# Shaping a minibinder against General stress protein 18

The starting design is an 89-residue helical minibinder with no reliably predicted way of sitting on its target, General stress protein 18 from Bacillus subtilis. All structures and binding changes described here are computed, not measured.

Target sequence: GKKIAVVLTYYFEDSEYTEPAKAFKEAGHELTVIEKEKGKTVKGKQGTAEVTVDASIDDVNSSDFDALLIPGGFSPDQLRADDRFVQFTKAFMTDKKPVFAICHGPQLLINAKALDGRKATGYTSIRVDMENAGADVVDKEVVVCQDQLVTSRTPDDIPAFNRESLALLEK

Starting design: SQLAEEREEFIRLSRRMIPRAYSLLAGSEAARRRAERLQARMEALAANEDTTEEMNRKRQAWLREMQDFIEELGEARLRRSQSSRRRRQ

This is the structural model for those sequences.
């Protein structure tokens, strides 16, 4: 199974973590939830999920992971303000490793300056920001760019998001 | 503490959400009044120093309500932009 990094903080969109995490674990992959402080519990935006942080951003290296998952909600907007998470994310894009970003998740990719020339989707209210960052934005339930970047729009798109993300993990 | 950290995250996030909502109003007076009421509630929740679970649940409920509002505004704005392009074609 693959080692998947998850960058996640307060008020993430609950299903955009829990559903992909379930699917990836059932497929035999390992997830590591990364935030500022190991052992703290972060709550989802809907109040139904609580996630314990497995590792601090200061204690991980992108080279230890095969892929990156960026759930949405309020989490990516908070993480993009911290350069440690921006640089961690950028490393996956630079190293051509799979990156799975849903809803507001592409906000981190905007700050990583990793969307120029990329076909992608995201939550409606950030699409103009993605366009301004150089992305070719499309309105589809899932977009796969260069066999690397998988993006989706909302929780309704999770089945398609999981399907394409799992396909990349198996290559 | 975990509860104190939740209050701090509420304050940080809500301060960014308020300007985003105002930037999306598109001249709607009804939307402006709703934004002003949400802002007043945010200010009261932020000024309250209690870090009880009950108070943090109220803060979290406000965040959900505000995000729903921002999404509603953003979707309406996108629909207006797309309608204008279709009329020109």
């Amino acid at each position: 199974g693959k080692k998947i990094a998850v960058v996640l903080t307060y008020y993430f969109e609950d299903s955009e973590y829990t559903e992909p995490a379930k699917a990836f674990k059932e497929a035999g992959h390992e997830l590591t939830v990364i935030e500022k402080e190991k052992g703290k519990t972060v709550k989802g935006k809907q109040g139904t999920a609580e996630v314990t942080v497995d590792a601090s951003i200061d204690d991980v290296n992108s080279s230890d992971f095969d892929a990156l998952l960026i759930p949405g909600g309020f989490s990516p907007d908070q993480l993009r303000a911290d350069d440690r998470f921006v640089q961690f994310t950028k490393a996956f894009m630079t190293d051509k490793k799979p990156v799975f970003a849903i809803c507001h998740g592409p906000q981190l990719l905007i700050n990583a300056k990793a969307l120029d020339g990329r076909k992608a989707t995201g939550y409606t209210s950030i699409r103009v920001d993605m366009e301004n960052a150089g992305a070719d934005v499309v309105d589809k339930e899932v977009v796969v760019c260069q066999d690397q970047l998988v993006t989706s729009r909302t929780p309704d798109d999770i089945p398609a998001f999981n399907r394409e993300s799992l396909a990349l993990l198996e290559k | 503490s975990q509860l104190a950290e939740e209050r701090e995250e509420f304050i940080r996030l809500s301060r960014r959400m308020i300007p985003r909502a105002y930037s999306l109003l598109a001249g709607s007076e009804a939307a402006r009044r709703r934004a002003e009421r949400l802002q007043a509630r945010m200010e009261a929740l932020a000024a309250n120093e209690d870090t009880t679970e009950e108070m943090n649940r109220k803060r979290q409920a406000w965040l959900r309500e505000m995000q729903d509002f921002i999404e509603e505004l953003g979707e309406a704005r996108l629909r207006r932009s797309q309608s204008s392009r279709r009329r020109r074609q």

Each mutant is built on the working design, the best one so far, and compared with it. Substitutions always refer to the binder.

## Along binder helices 1 and 3

All told, the p.Glu5Val + p.Arg12Lys mutant is predicted to bind about as well as the starting design. Helix 1 loses an acidic side chain and trades one basic residue for another. Neither version settles convincingly on the target, so there are no contacts to compare, and the start remains the working design.

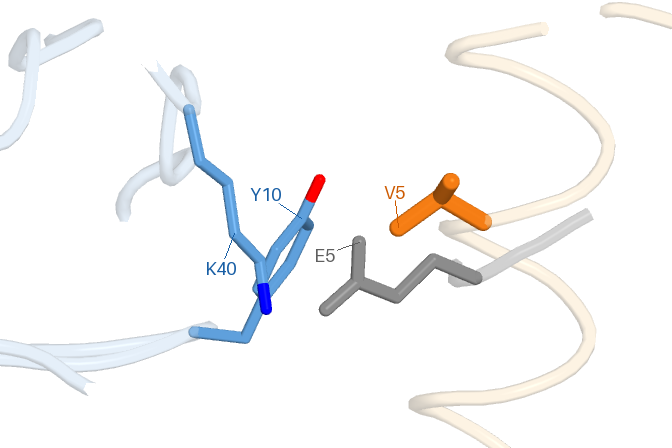
Binder p.Glu5Val, with the old side chain in gray, the new one in orange, and target Tyr10 and Lys40 in blue. Each close-up shows one of several predicted models, with close polar atoms joined by dashes; the text follows the consensus of the predictions, so the two can differ.

With p.Leu63Ile + p.Glu71Asp, the binder's modelled hold is looser. Both helix 3 substitutions are conservative: one moves a hydrophobic branch, and the other shortens an acid. Without a dependable placement the loss goes unexplained, and the mutant is set aside.

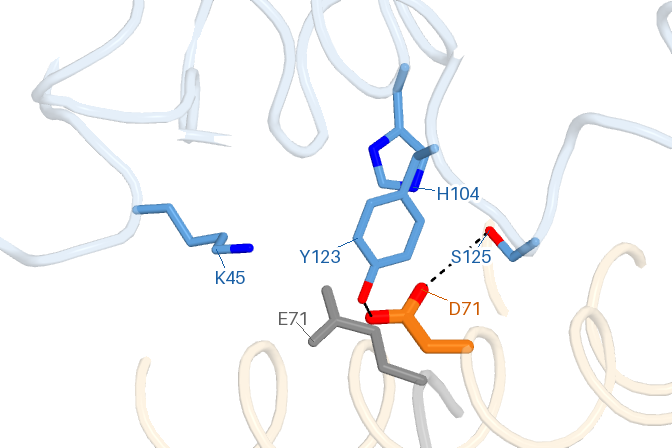
Binder p.Glu71Asp with target Lys45, His104, Tyr123 and Ser125.

The pair p.Arg12Ser + p.Gln67Val is roughly neutral for predicted binding. It removes a positive charge from helix 1 and makes a polar site on helix 3 hydrophobic. The binder's position stays uncertain, and neither substitution is kept.

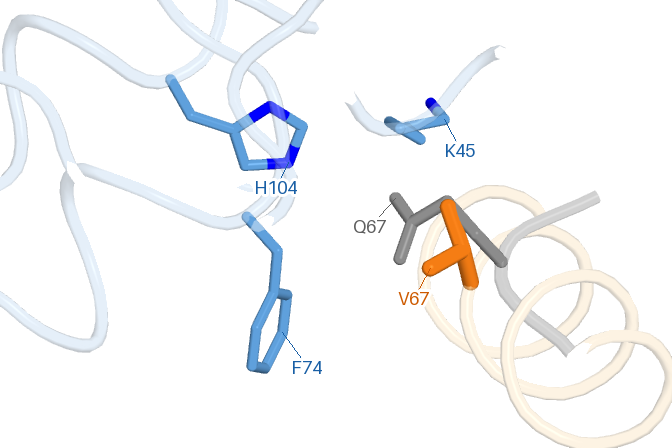
Binder p.Gln67Val with target Lys45, Phe74 and His104.

Overall, p.Arg20Gln + p.Leu78Thr is expected to bind much like the working design. A neutral amide replaces a charge on helix 1, and a small polar residue replaces leucine on helix 3. The pair is dropped, though with no defined interface the tie says little about what these positions need.

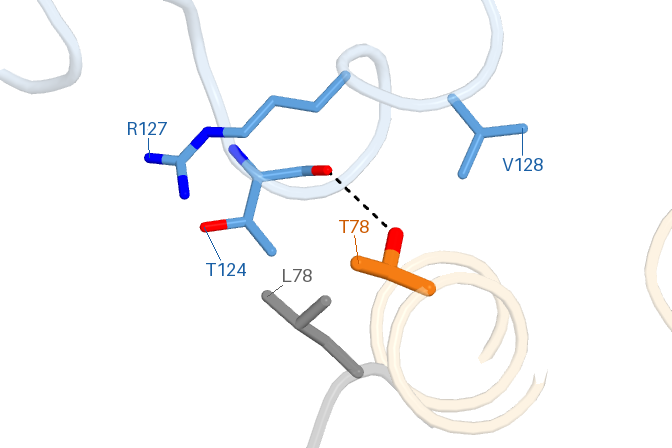
Binder p.Leu78Thr with target Thr124, Arg127 and Val128.

## Around target Tyr11, Phe74 and Val128

For p.Leu13Ala + p.Gln60Phe, the predicted hold is far tighter. The old residues had no assignable contacts, but the binder now takes a definite position. Its Ala13, on helix 1, nestles against target Tyr11 and Phe74. Its Phe60, on helix 3, lies against target Tyr11, Lys43, Lys45, Gln46 and Gly47.

Alanine plausibly lets the helix approach the target's aromatic rings, while phenylalanine supplies a broad nonpolar face. Since they arrive together, neither can take sole credit. This mutant becomes the working design.

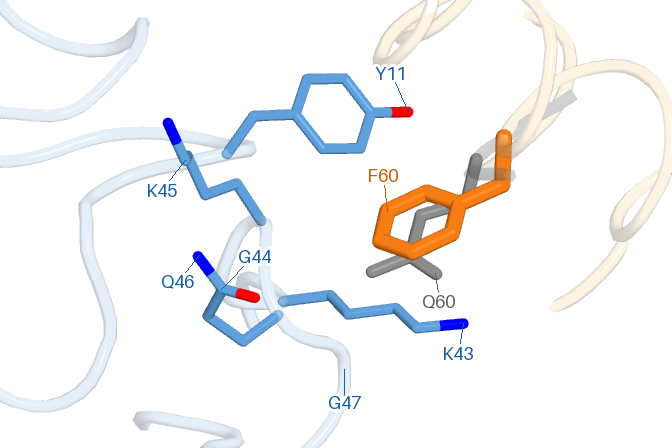
Binder p.Gln60Phe with target Tyr11 and the stretch from Lys43 to Gly47.

The combination p.Met17Val + p.Leu78Trp is strongly unfavorable for computed binding. On helix 1, valine touches target Phe74 as methionine does. On helix 3, leucine rests against target Thr124, Arg127 and Val128, whereas tryptophan keeps only Arg127 of these and reaches Glu131 and Val137. The large indole may fit poorly, or valine may weaken its helix. The working design stands.

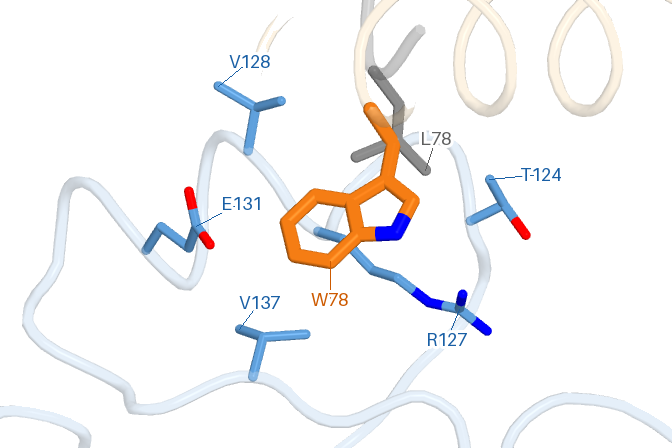
Binder p.Leu78Trp with target Thr124, Arg127, Val128, Glu131 and Val137.

Taken together, p.Arg16Tyr + p.Arg77Asn gives a mutant predicted to bind far more weakly. In the working design, Arg16 on helix 1 lies against target Phe74 and Ala81, forms a salt bridge with Asp77 and hydrogen-bonds to its backbone. Binder Arg77, on helix 3, pairs with target Asp129, touches Val128 and hydrogen-bonds to the Ser125 backbone.

The mutant can no longer be placed with confidence and is discarded. Its neutral side chains cannot form salt bridges, which suggests that at least one of these arginines anchors the binder.

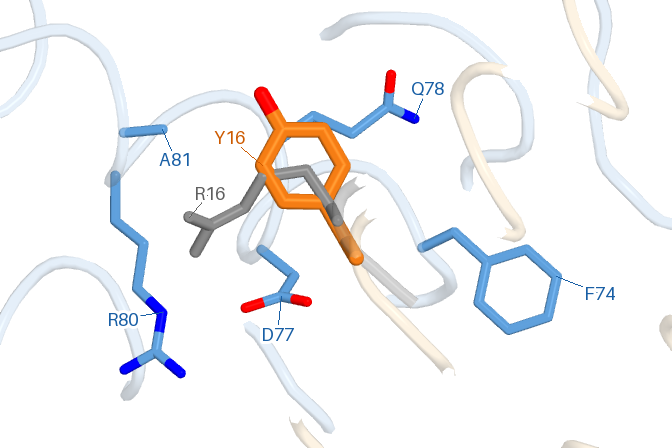
Binder p.Arg16Tyr with target Phe74, Asp77, Arg80 and Ala81.

With p.Leu63Ile + p.Arg64Ala, both on helix 3, the modelled hold is tighter. Isoleucine keeps leucine's contact with target Tyr11. Binder Arg64 only grazes target Lys45 and Gln46, and alanine makes no lasting contact. Elsewhere, binder Glu6 gains packing against target Tyr10 and a salt bridge to Lys43, while binder Phe60 leaves target Lys45.

Removing a positive charge near a lysine may help, as may alanine's preference for helices. Binder Ile63 also appears in an earlier losing pair, so its own effect is unclear. Both substitutions are carried forward.

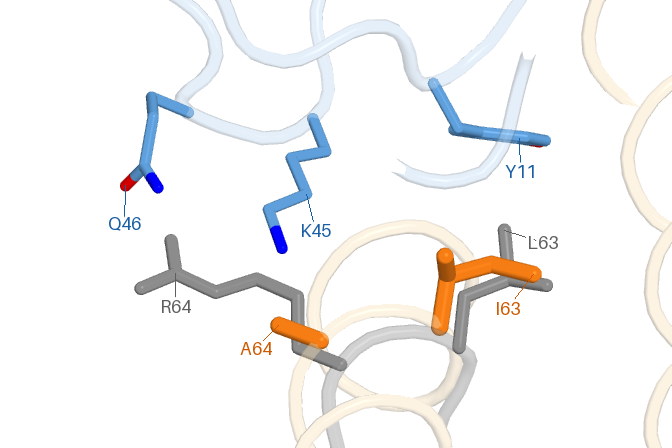
Binder p.Leu63Ile + p.Arg64Ala with target Tyr11, Lys45 and Gln46.

The pair p.Arg20Lys + p.Arg77Leu is highly unfavorable for predicted binding. At binder position 20, lysine preserves a salt bridge to target Asp129 and avoids arginine's close approach to the like-charged target Arg80. At position 77, leucine loses arginine's links to target Ser125, Val128 and Asp129. That loss is the likelier cause, and new contacts with target Lys45 and Tyr123 apparently do not offset it. Neither substitution is kept.

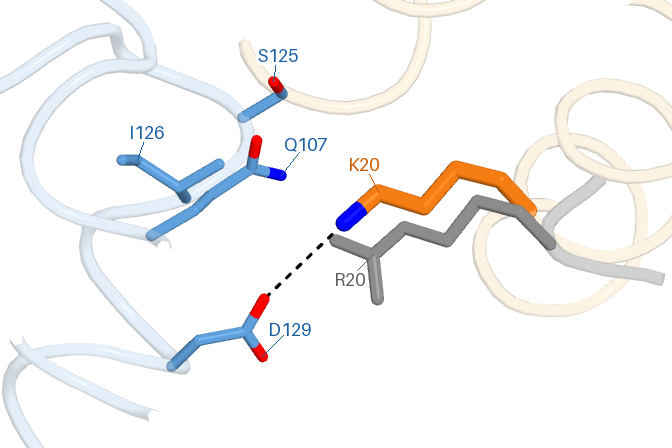
Binder p.Arg20Lys with target Gln107, Ser125, Ile126 and Asp129.

## Around target Tyr10, Tyr11 and Lys40

All told, the p.Gln2Ser + p.Ala13Thr mutant is expected to bind much more weakly. Near the start of helix 1, Gln2 hydrogen-bonds to target Tyr10 and touches Thr41, but the shorter serine holds neither. Binder Thr13 still meets target Tyr11 and Phe74 and adds a hydrogen bond to Gln78, while binder Glu5 loses its salt bridge to target Lys40.

The end of the helix seems to loosen, whether from losing glutamine or from extra bulk at position 13. The working design is unchanged.

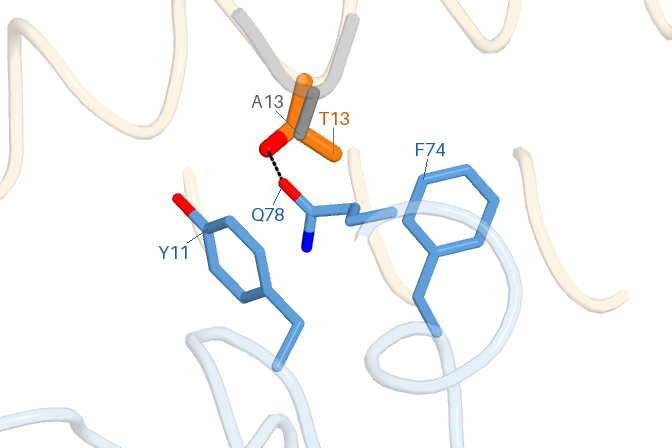
Binder p.Ala13Thr with target Tyr11, Phe74 and Gln78.

For p.Glu9Met + p.Ile63Arg, the computed hold is far looser. Binder Glu9 normally leans on target Tyr10 and pairs with Lys40, despite the nearby acidic Glu35, and binder Ile63 rests on target Tyr11. The mutant has no dependable placement and is rejected. Losing the salt bridge or putting a charge into a nonpolar contact could each be responsible.

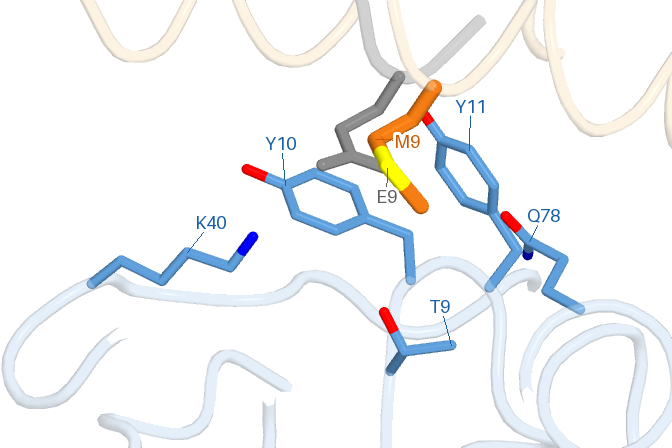
Binder p.Glu9Met with target Tyr10, Tyr11, Lys40 and Gln78.

## Around target Lys45, His104 and Ser125

The combination p.Glu71Asp + p.Leu78Tyr is favorable for predicted binding. On helix 3, aspartate keeps glutamate's hydrogen bonds to target His104 and Ser125 and its contact with Tyr123, while its other packing shifts from His104 to Ser125. Tyrosine retains leucine's contacts with target Arg127 and Val128 but gives up Thr124. Binder Arg20 also switches its salt bridge from target Asp129 to Asp77.

Unlike tryptophan, tyrosine stays against target Val128, which may matter. Binder Asp71 belongs to a losing pair on the starting design, so any benefit from it may depend on context. This mutant becomes the working design.

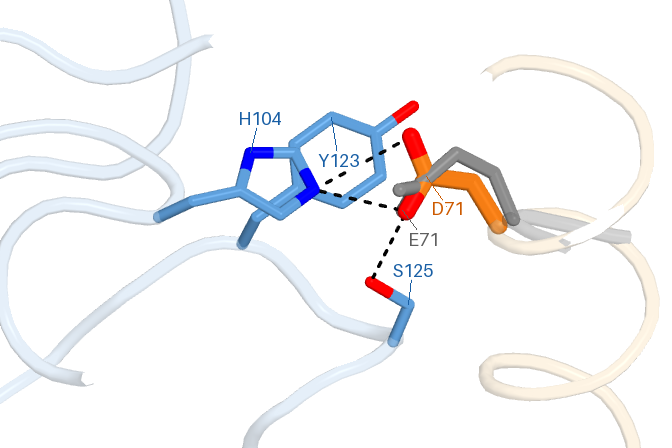
Binder p.Glu71Asp with target His104, Tyr123 and Ser125.

On balance, p.Arg20Thr + p.Asp71Arg is modelled to bind more weakly. Threonine loses the salt bridge to target Asp77 and finds no steady partner. Binder Arg71 trades the hydrogen bonds with target His104 and Ser125 for one with Tyr123, and brings a positive charge close to target Lys45. Either the lost pairings or the repulsion could explain the decline, and the mutant is set aside.

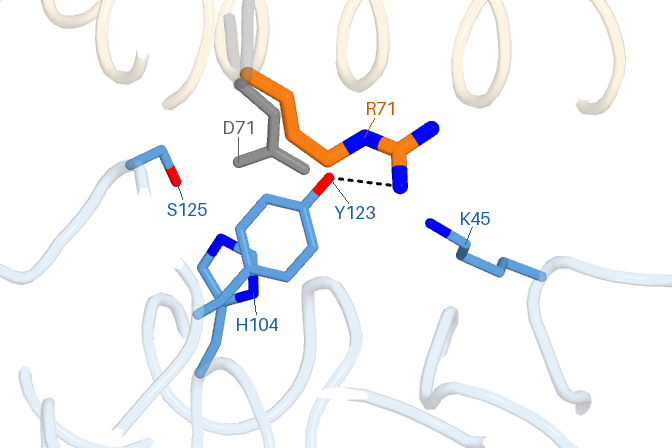
Binder p.Asp71Arg with target Lys45, His104, Tyr123 and Ser125.

With p.Gln67Leu + p.Glu75Ser, the predicted hold is neither clearly tighter nor looser. On helix 3, leucine meets target Lys45 and Phe74 just as glutamine does. Serine keeps glutamate's contact with target Thr124 and adds a hydrogen bond to the Ser125 backbone. Meanwhile, binder Phe60 shifts its packing and binder Phe10 loses a backbone hydrogen bond to target Tyr11. Gains and losses may cancel, and the working design stays.

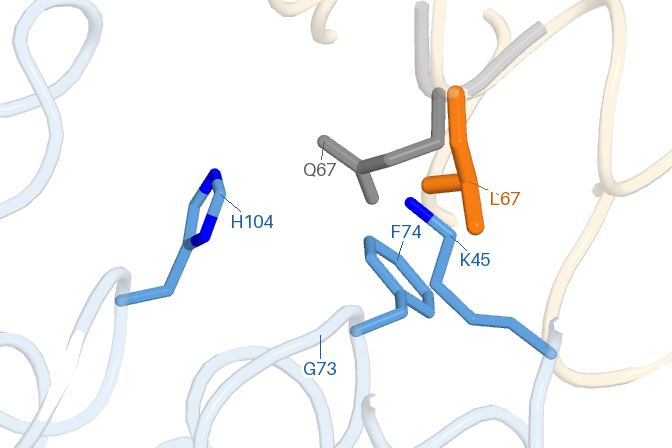
Binder p.Gln67Leu with target Lys45, Gly73, Phe74 and His104.

## The interface as a whole

The best design overall carries p.Leu13Ala + p.Gln60Phe + p.Leu63Ile + p.Arg64Ala + p.Glu71Asp + p.Leu78Tyr. It has a confidently modelled interface and is predicted to bind far better than the start.

Final design: SQLAEEREEFIRASRRMIPRAYSLLAGSEAARRRAERLQARMEALAANEDTTEEMNRKRFAWIAEMQDFIDELGEARYRRSQSSRRRRQ

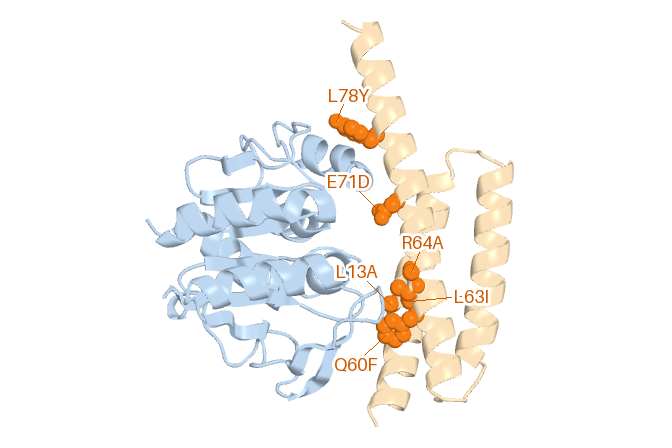
The final complex, with the target in pale blue, the binder in pale orange, and side chains that differ from the start as orange spheres.

Because every substitution comes with a partner, preferences at single positions are inferences. The predictions favor nonpolar packing around target Tyr11 and Phe74, with a small residue at binder position 13, an aromatic ring at 60 and aliphatic side chains such as Met17 and Ile63. Alanine suffices at position 64.

Around this core, they favor complementary charges: binder Arg16 and Arg20 facing target Asp77, binder Arg77 facing target Asp129, and binder glutamates 5, 6 and 9 facing target Lys40 or Lys43. They also favor binder Gln2 reaching target Tyr10, an acid at binder position 71 for target His104 and Ser125, and binder Tyr78 against target Arg127 and Val128. Binder positions 67 and 75 appear more tolerant.

On the binder, the predictions argue against removing the arginines that pair with target aspartates, enlarging position 13, putting a positive charge at 63 or 71, and combining valine at 17 with tryptophan at 78.